Client: The target is a DUF86 domain-containing protein from Negativicutes: MSRKKNREYRDYIEDIYNDLVRVREFTEGLTFEEFMLDVRTQYAVCKALENMGEASKHIPESIRRKFPQIPFKQMAGLRDVVTHNYDGIGYDMIWQVVTHDLPPIEGHLMDILSQNF

The starting minibinder is: MKKKKETEEEKKKRRLKFILDFYLRWLPYSVYDKYDEYVNNGASVEEIIKAIIEVIEDALKRMKNLVKKVLQ

Predicted structure:
Amino acid sequence: MSRKKNREYRDYIEDIYNDLVRVREFTEGLTFEEFMLDVRTQYAVCKALENMGEASKHIPESIRRKFPQIPFKQMAGLRDVVTHNYDGIGYDMIWQVVTHDLPPIEGHLMDILSQNF
Amino acid sequence: MKKKKETEEEKKKRRLKFILDFYLRWLPYSVYDKYDEYVNNGASVEEIIKAIIEVIEDALKRMKNLVKKVLQ
Repeated sequence: MSRKKNREYRDYIEDIYNDLVRVREFTEGLTFEEFMLDVRTQYAVCKALENMGEASKHIPESIRRKFPQIPFKQMAGLRDVVTHNYDGIGYDMIWQVVTHDLPPIEGHLMDILSQNF
Repeated sequence: MKKKKETEEEKKKRRLKFILDFYLRWLPYSVYDKYDEYVNNGASVEEIIKAIIEVIEDALKRMKNLVKKVLQ
């Protein structure tokens, strides 16, 4: 039933939204230089990106088409950003993701979750 | 096996491909998201053109900085 399907993917969308909010809160007020020295925040951000990527993979194509304003495919690839962090591209790319690529998506996710589905 | 080592050149190519794949997947989304934002807010064509160009220029600047690190 469509209502059961909506409840199922809503949990994943909530998880994605909560991780995105955490990433914003973890990095709010930091400069790039401060982030590069803050190992605890680096690990927390990486974990949130991994979780966000995993949750995004669970969103079925039918739901992805319903909400084209959310880049679920690109977000499903966020785990790869974390994985490649250990190869020397480093936290520079993670910083760019969390400060430039993710912030526009938060409002879109909040709008989706405000819907009664 | 964990013993097989990647050459330095192979490592640079792998890093470059990751940067390329990332930006080629995200940039189209960022451009169209900005376009939709400005259209929905009633922006003029001139305002939309400027906003889109700024998105592209910013992405290129960020990508260039990462590529420089691959070469180091």

Consultant: All structures and binding outcomes here are computed predictions, not measurements.

Client: What happens on changing the binder's Arg62 to Glu?

Consultant: Arg62, on the binder's second helix, lies against the target's Gln96 and His100. The variant is far less likely to bind, by the model, and cannot be placed reliably. The target's Asp101 is nearby, so a negative charge may be repelled.

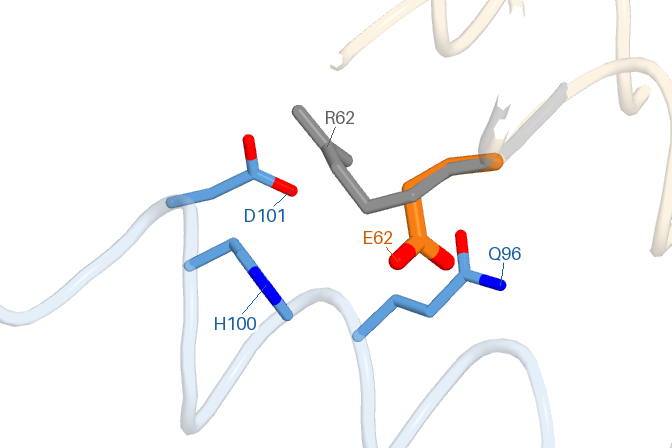
Arg62 to Glu overlaid on the parent's pose near Gln96, His100 and Asp101, with the old side chain gray, the new one orange and target residues blue. The close-ups each come from a single predicted structure, whose polar contacts are dashed; the text counts only contacts that most of the models share.

Client: What about Tyr29 to Trp with Tyr32 to Ser?

Consultant: Both are on the binder's first helix. Tyr29 hydrogen-bonds to the target's Gln69 backbone and rests on Pro71 and Ile105; Tyr32 has no persistent partner. The pair ranks higher and becomes the parent sequence. Trp29 keeps those contacts, and Ser32 adds none. The larger ring may cover this nonpolar patch better, but neither substitution is tested alone.

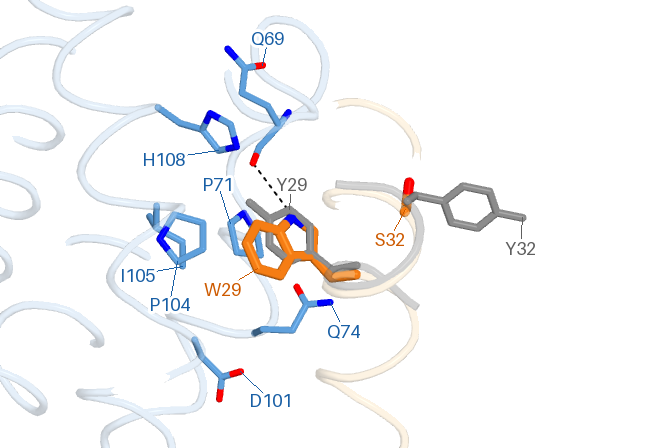
Tyr29 to Trp and Tyr32 to Ser, with target Gln69, Pro71, Pro104 and Ile105.

Client: And Arg62 to Glu together with Lys69 to Ser?

Consultant: Arg62 meets the target's Gln96 and His100, while Lys69, also on the second helix, forms a salt bridge with Asp92. This is predicted to impair binding severely. Again no dependable complex emerges, and Glu62 could account for that by itself.

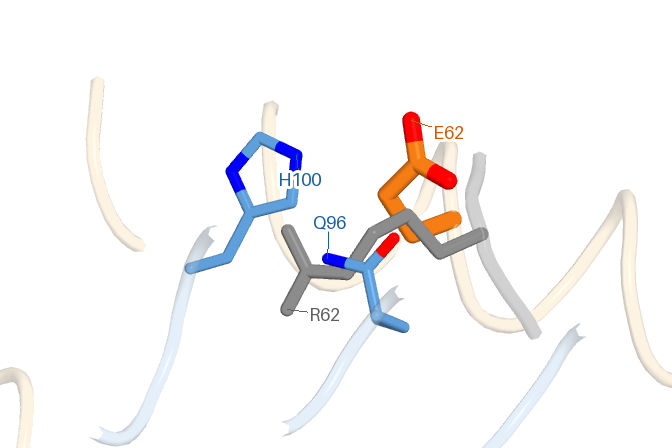
Arg62 to Glu, with target Gln96 and His100.

Client: How does Phe18 to Trp fare?

Consultant: Phe18, on the first helix, nestles among the target's Asp80, Val81, His84 and Met93. The ranking is about the same, so Phe stays. Trp trades Asp80 for Ile89 and Gly90, suggesting room for a larger ring but little reward.

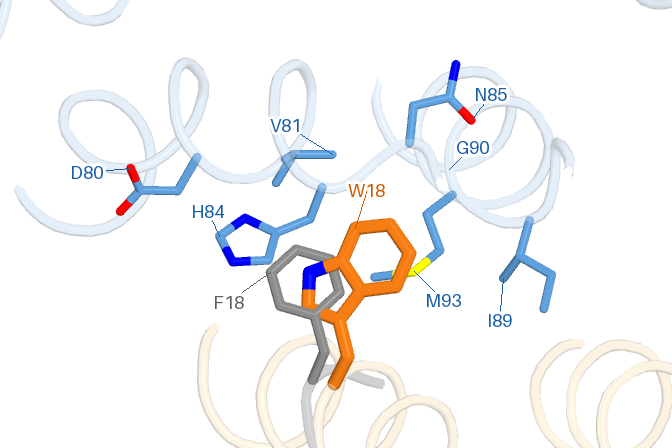
Phe18 to Trp, with target Asp80, Val81, His84, Ile89, Gly90 and Met93.

Client: Suppose we change Trp26 to His and Leu66 to Tyr?

Consultant: Trp26, on the first helix, spans the target's Pro71, Gln74, Met75, Asp101 and Ile105. Leu66, on the second, touches Asp92 and Met93. The variant comes out far behind in the prediction, with no trustworthy binding arrangement. Smaller, more polar His may underfill its site, or Tyr may crowd its neighbors; either could be responsible.

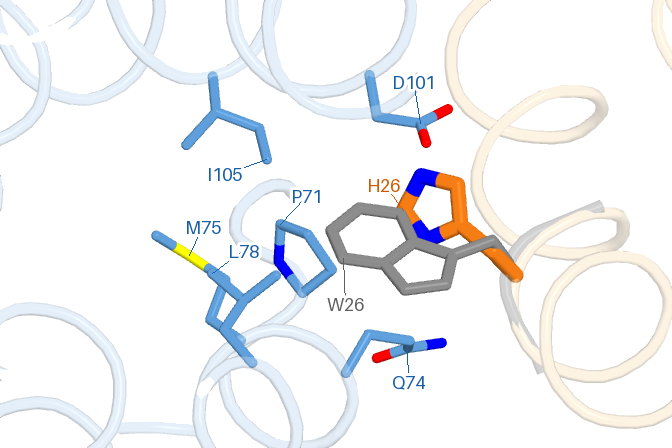
Trp26 to His overlaid on the parent's pose, with target Pro71, Gln74, Met75, Asp101 and Ile105.

Client: What of Phe22 to Ile with Leu66 to Gln?

Consultant: Phe22, on the first helix, covers the target's Val81, Met93 and Val97, and Leu66 adjoins Asp92 and Met93. The combination is expected to reduce affinity. Ile22 no longer reaches Val97, while Gln66 stays against Met93 and hydrogen-bonds to Asp92. Elsewhere, the binder's Trp26 loses Met75. Reduced nonpolar burial is a plausible cause, from either substitution.

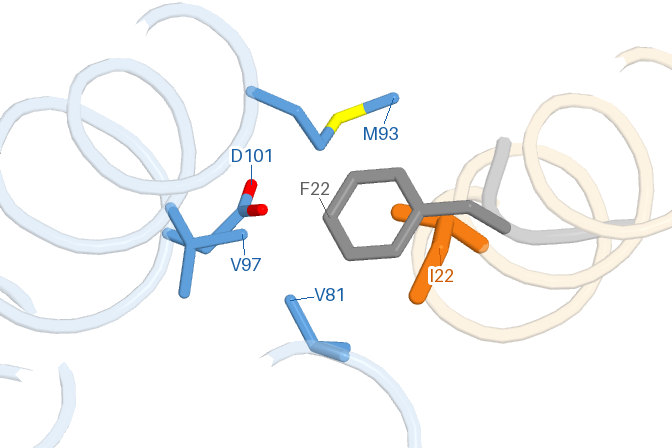
Phe22 to Ile, with target Val81, Met93 and Val97.

Client: And Tyr23 to Trp plus Arg25 to Gln?

Consultant: On the first helix, Tyr23 hydrogen-bonds to the target's Gln96, and Arg25 leans on Gln74 with a backbone hydrogen bond. Predicted binding hardly changes, and neither is kept. Trp23 finds no lasting partner, and Gln25 retains only the backbone bond, so the lost contacts appear dispensable in this pairing.

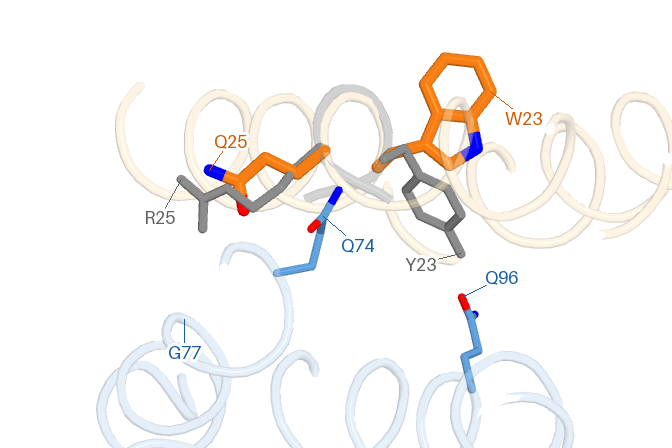
Tyr23 to Trp and Arg25 to Gln, with target Gln74 and Gln96.

Client: What does Phe18 to Tyr do?

Consultant: Phe18 contacts the target's Asp80, Val81, His84 and Met93. The variant ranks level with the parent sequence, which stands. Tyr hydrogen-bonds to the backbone of Val81 and His84, and reaches Tyr86, Ile89 and Gly90. Those bonds may merely repay the cost of taking the hydroxyl out of water.

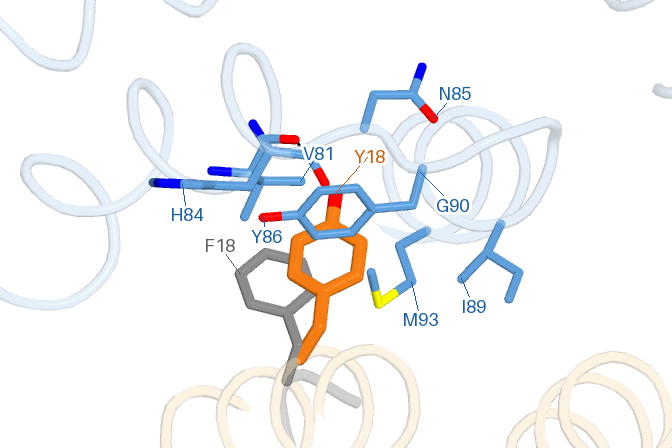
Phe18 to Tyr, with target Val81, His84, Tyr86, Ile89, Gly90 and Met93.

Client: How about Arg15 to Lys with Phe18 to Glu?

Consultant: Arg15, on the first helix, lies along the target's Tyr86 and Ile89, and Phe18 occupies the patch around Val81. This is about as likely to bind, by the model, and is not adopted. Lys15 touches Asp87 and Ile89, while Glu18 only grazes His84, Ile89 and Met93. The contacts do not explain why losing the ring costs so little.

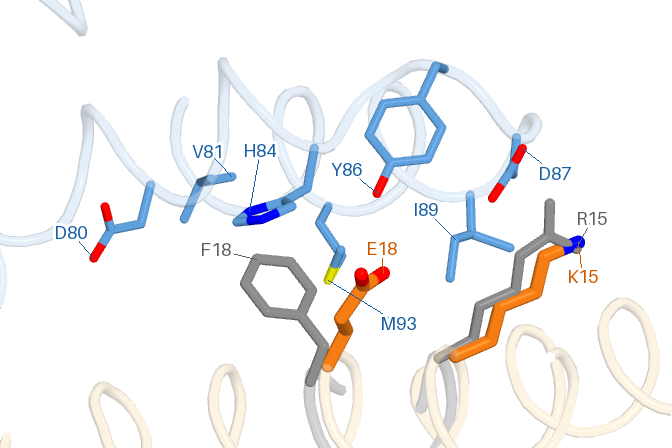
Arg15 to Lys and Phe18 to Glu, with target Val81, His84, Asp87, Ile89 and Met93.

Client: And Phe18 to Asp with Arg62 to Asn?

Consultant: Phe18 sits against the target's Asp80, Val81, His84 and Met93, and Arg62 against Gln96 and His100. This variant ranks lower. Asp18 just brushes His84 and Met93, and Asn62 scarcely reaches its partners. Since Glu18 is tolerated in another pairing, losing Arg62 is the likelier cause, though the shorter Asp may contribute.

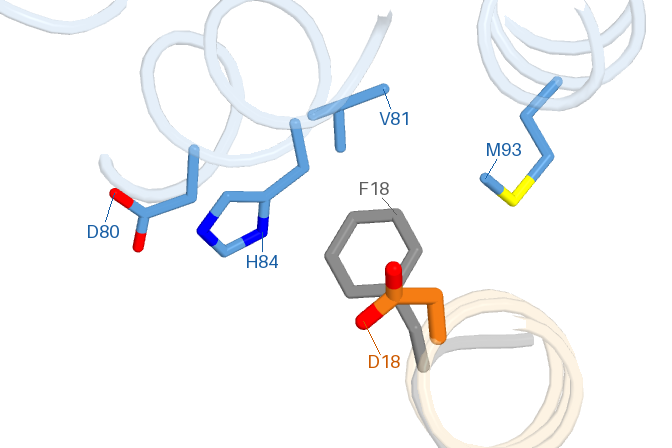
Phe18 to Asp, with target Asp80, Val81, His84 and Met93.

Client: What comes of Leu66 to Ile and Lys69 to Leu?

Consultant: Leu66 touches the target's Asp92 and Met93, and Lys69 pairs with Asp92. Together they are predicted to impair binding. Ile66 keeps both neighbors, while Leu69 exchanges the salt bridge for contact with Ile89. Either the missing charge or Ile's different shape could matter.

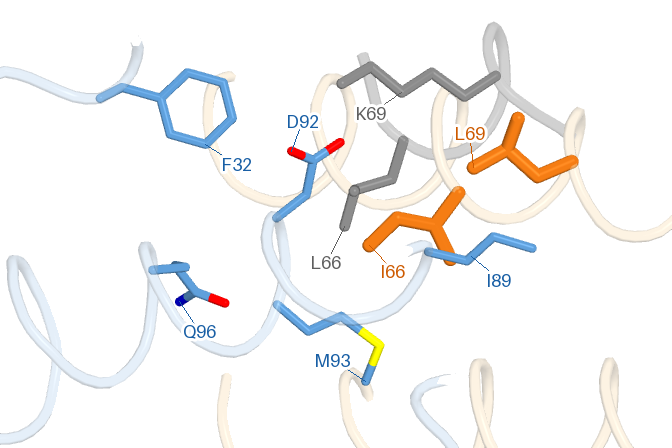
Leu66 to Ile and Lys69 to Leu, with target Ile89, Asp92 and Met93.

Client: What about Lys69 to Val alone?

Consultant: Lys69 supplies that salt bridge to the target's Asp92. The prediction is essentially unchanged, and Lys remains. Val makes only glancing contact with Gly88, Ile89 and Asp92. The bridge therefore seems optional, which points toward Ile66 in the previous trial.

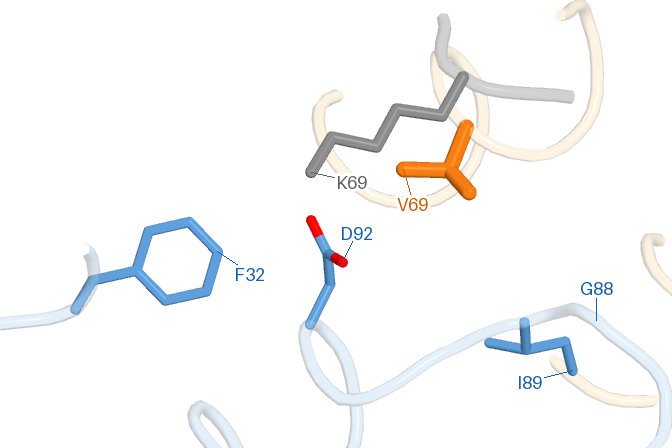
Lys69 to Val, with target Gly88, Ile89 and Asp92.

Client: And Lys11 to His with Leu66 to Ile?

Consultant: Lys11, on the first helix, has no regular target contact; Leu66 meets the target's Asp92 and Met93. The pair comes out behind in the prediction. His11 skims Asp87, and Ile66 keeps the same partners, so the contacts offer no clear explanation. Both Ile66 variants lose ground, perhaps because branching near the backbone suits this helical site less well.

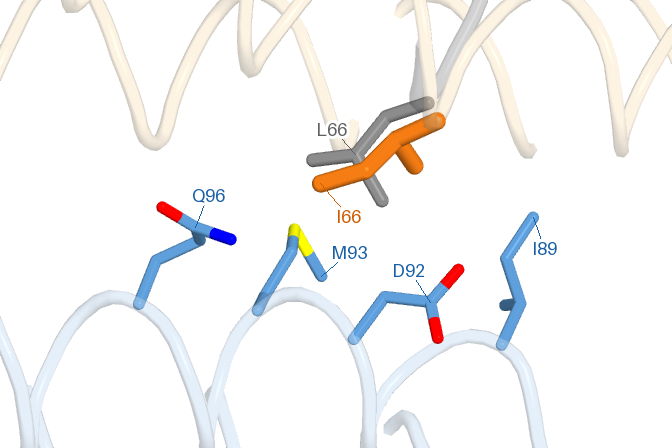
Leu66 to Ile, with target Ile89, Asp92, Met93 and Gln96.

Client: What happens with Phe22 to Tyr?

Consultant: Phe22 rests on the target's Val81, Met93 and Val97. The substitution is expected to enhance affinity and enters the parent sequence. Tyr keeps all three contacts and hydrogen-bonds to Asp101, which also gains a salt bridge from the binder's Arg62. The hydroxyl probably helps by reaching a polar partner while the ring preserves the nonpolar fit.

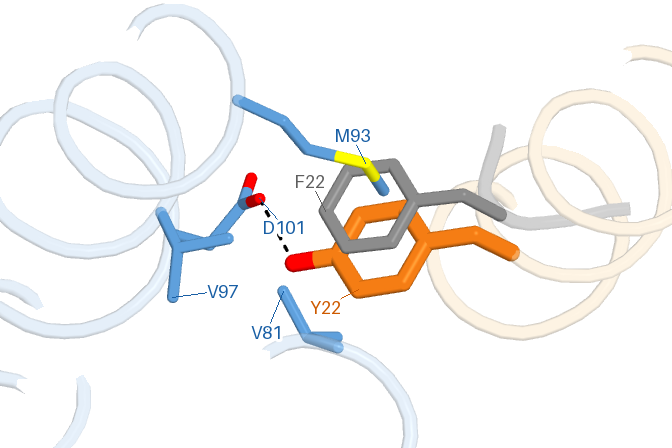
Phe22 to Tyr, with target Val81, Met93, Val97 and Asp101.

Client: How do Arg25 to Asp and Ser30 to His fare?

Consultant: Arg25 contacts the target's Gln74 and, in the starting design, sits near the similarly charged Lys73. Ser30, also on the first helix, has no consistent partner. This variant is more likely to bind, by the model, and becomes the parent sequence. Asp25 keeps Gln74 and forms a salt bridge with Lys73. His30 settles against His100 and Asp101, hydrogen-bonding to the latter. Complementary charge and added contact could both help, but their shares are unknown.

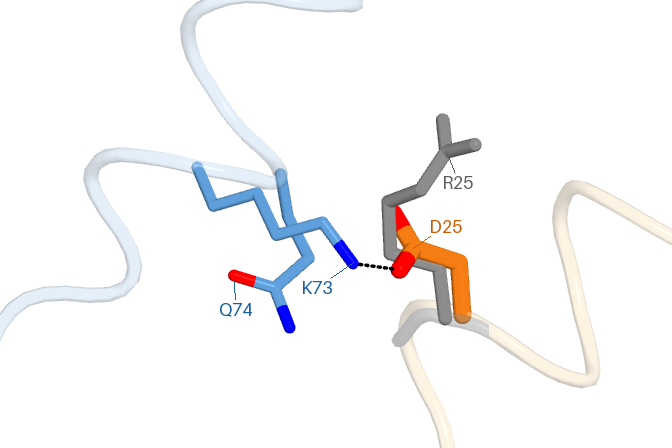
Arg25 to Asp, with target Lys73 and Gln74.

Client: What about Arg15 to Leu with Ile52 to Val?

Consultant: Arg15 hydrogen-bonds to the target's Asp87 backbone and touches Ile89; Ile52, on the second helix, makes no sustained target contact. The ranking barely moves, so neither carries forward. Leu15 lies against Asp87 and Ile89, and Val52 remains unengaged. The binder's Lys11 picks up a bond to the Asp87 backbone, possibly compensating.

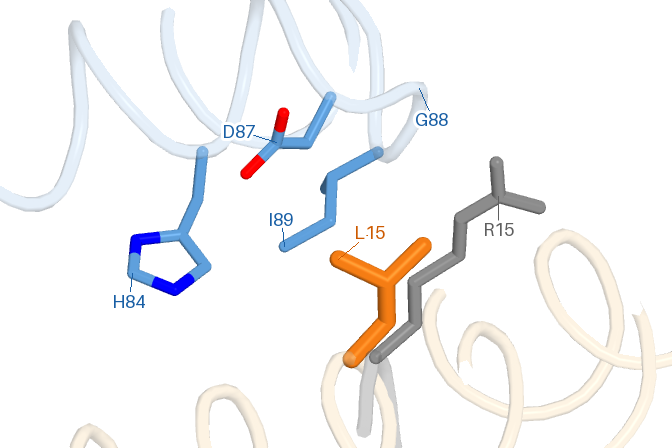
Arg15 to Leu, with target Asp87 and Ile89.

Client: And Asp58 to Glu with Asn65 to Glu?

Consultant: On the second helix, Asp58 hydrogen-bonds to the target's His100, while Asn65 lacks a stable partner. Expected affinity is about the same, and the parent sequence stays. Glu58 has only slight contact with His100, and Glu65 hydrogen-bonds to Gln96, so one bond may offset the other.

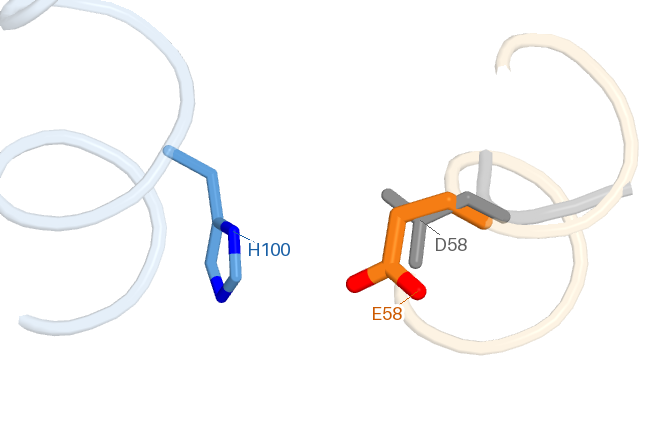
Asp58 to Glu, with target His100.

Client: Which design is best overall?

Consultant: It carries Phe22 to Tyr, Arg25 to Asp, Tyr29 to Trp, Ser30 to His and Tyr32 to Ser. It ranks far higher than the start, with a confidently predicted interface.

Its sequence is: MKKKKETEEEKKKRRLKFILDYYLDWLPWHVSDKYDEYVNNGASVEEIIKAIIEVIEDALKRMKNLVKKVLQ

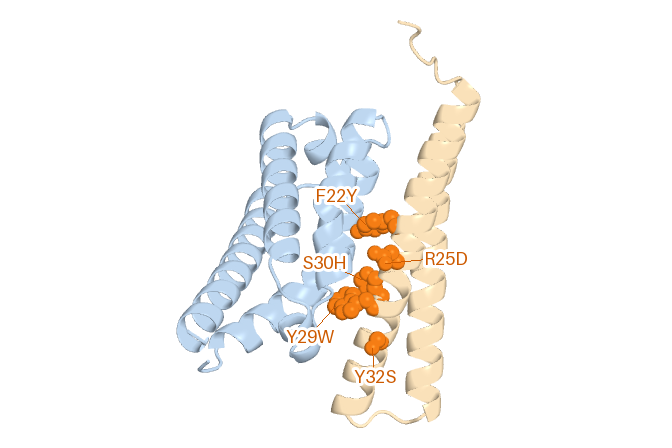
The final complex, with the target pale blue, the binder pale orange and substituted side chains as orange spheres.

Client: What does this target want from a binder?

Consultant: The predictions favor aromatic side chains along the first helix: Tyr22 on the target's Val81, Met93 and Val97 with its hydroxyl at Asp101, and Trp26 and Trp29 over Pro71 and Ile105. Around them, they favor Asp25 facing the target's Lys73 and His30 beside His100 and Asp101. On the second helix, they favor long, positive Arg62 along the target's Gln96 and His100, and Leu66 against Met93. Of these preferences, only Tyr22 and Arg62 rest on single substitutions.

Binder positions 15, 18 and 69 look more tolerant, and extra contacts at 18 bring no predicted gain. The clearest thing to avoid is Glu at 62. Smaller side chains at 22, 26 or 62, and replacements for Leu66, also appear unfavorable, although that evidence comes from paired substitutions.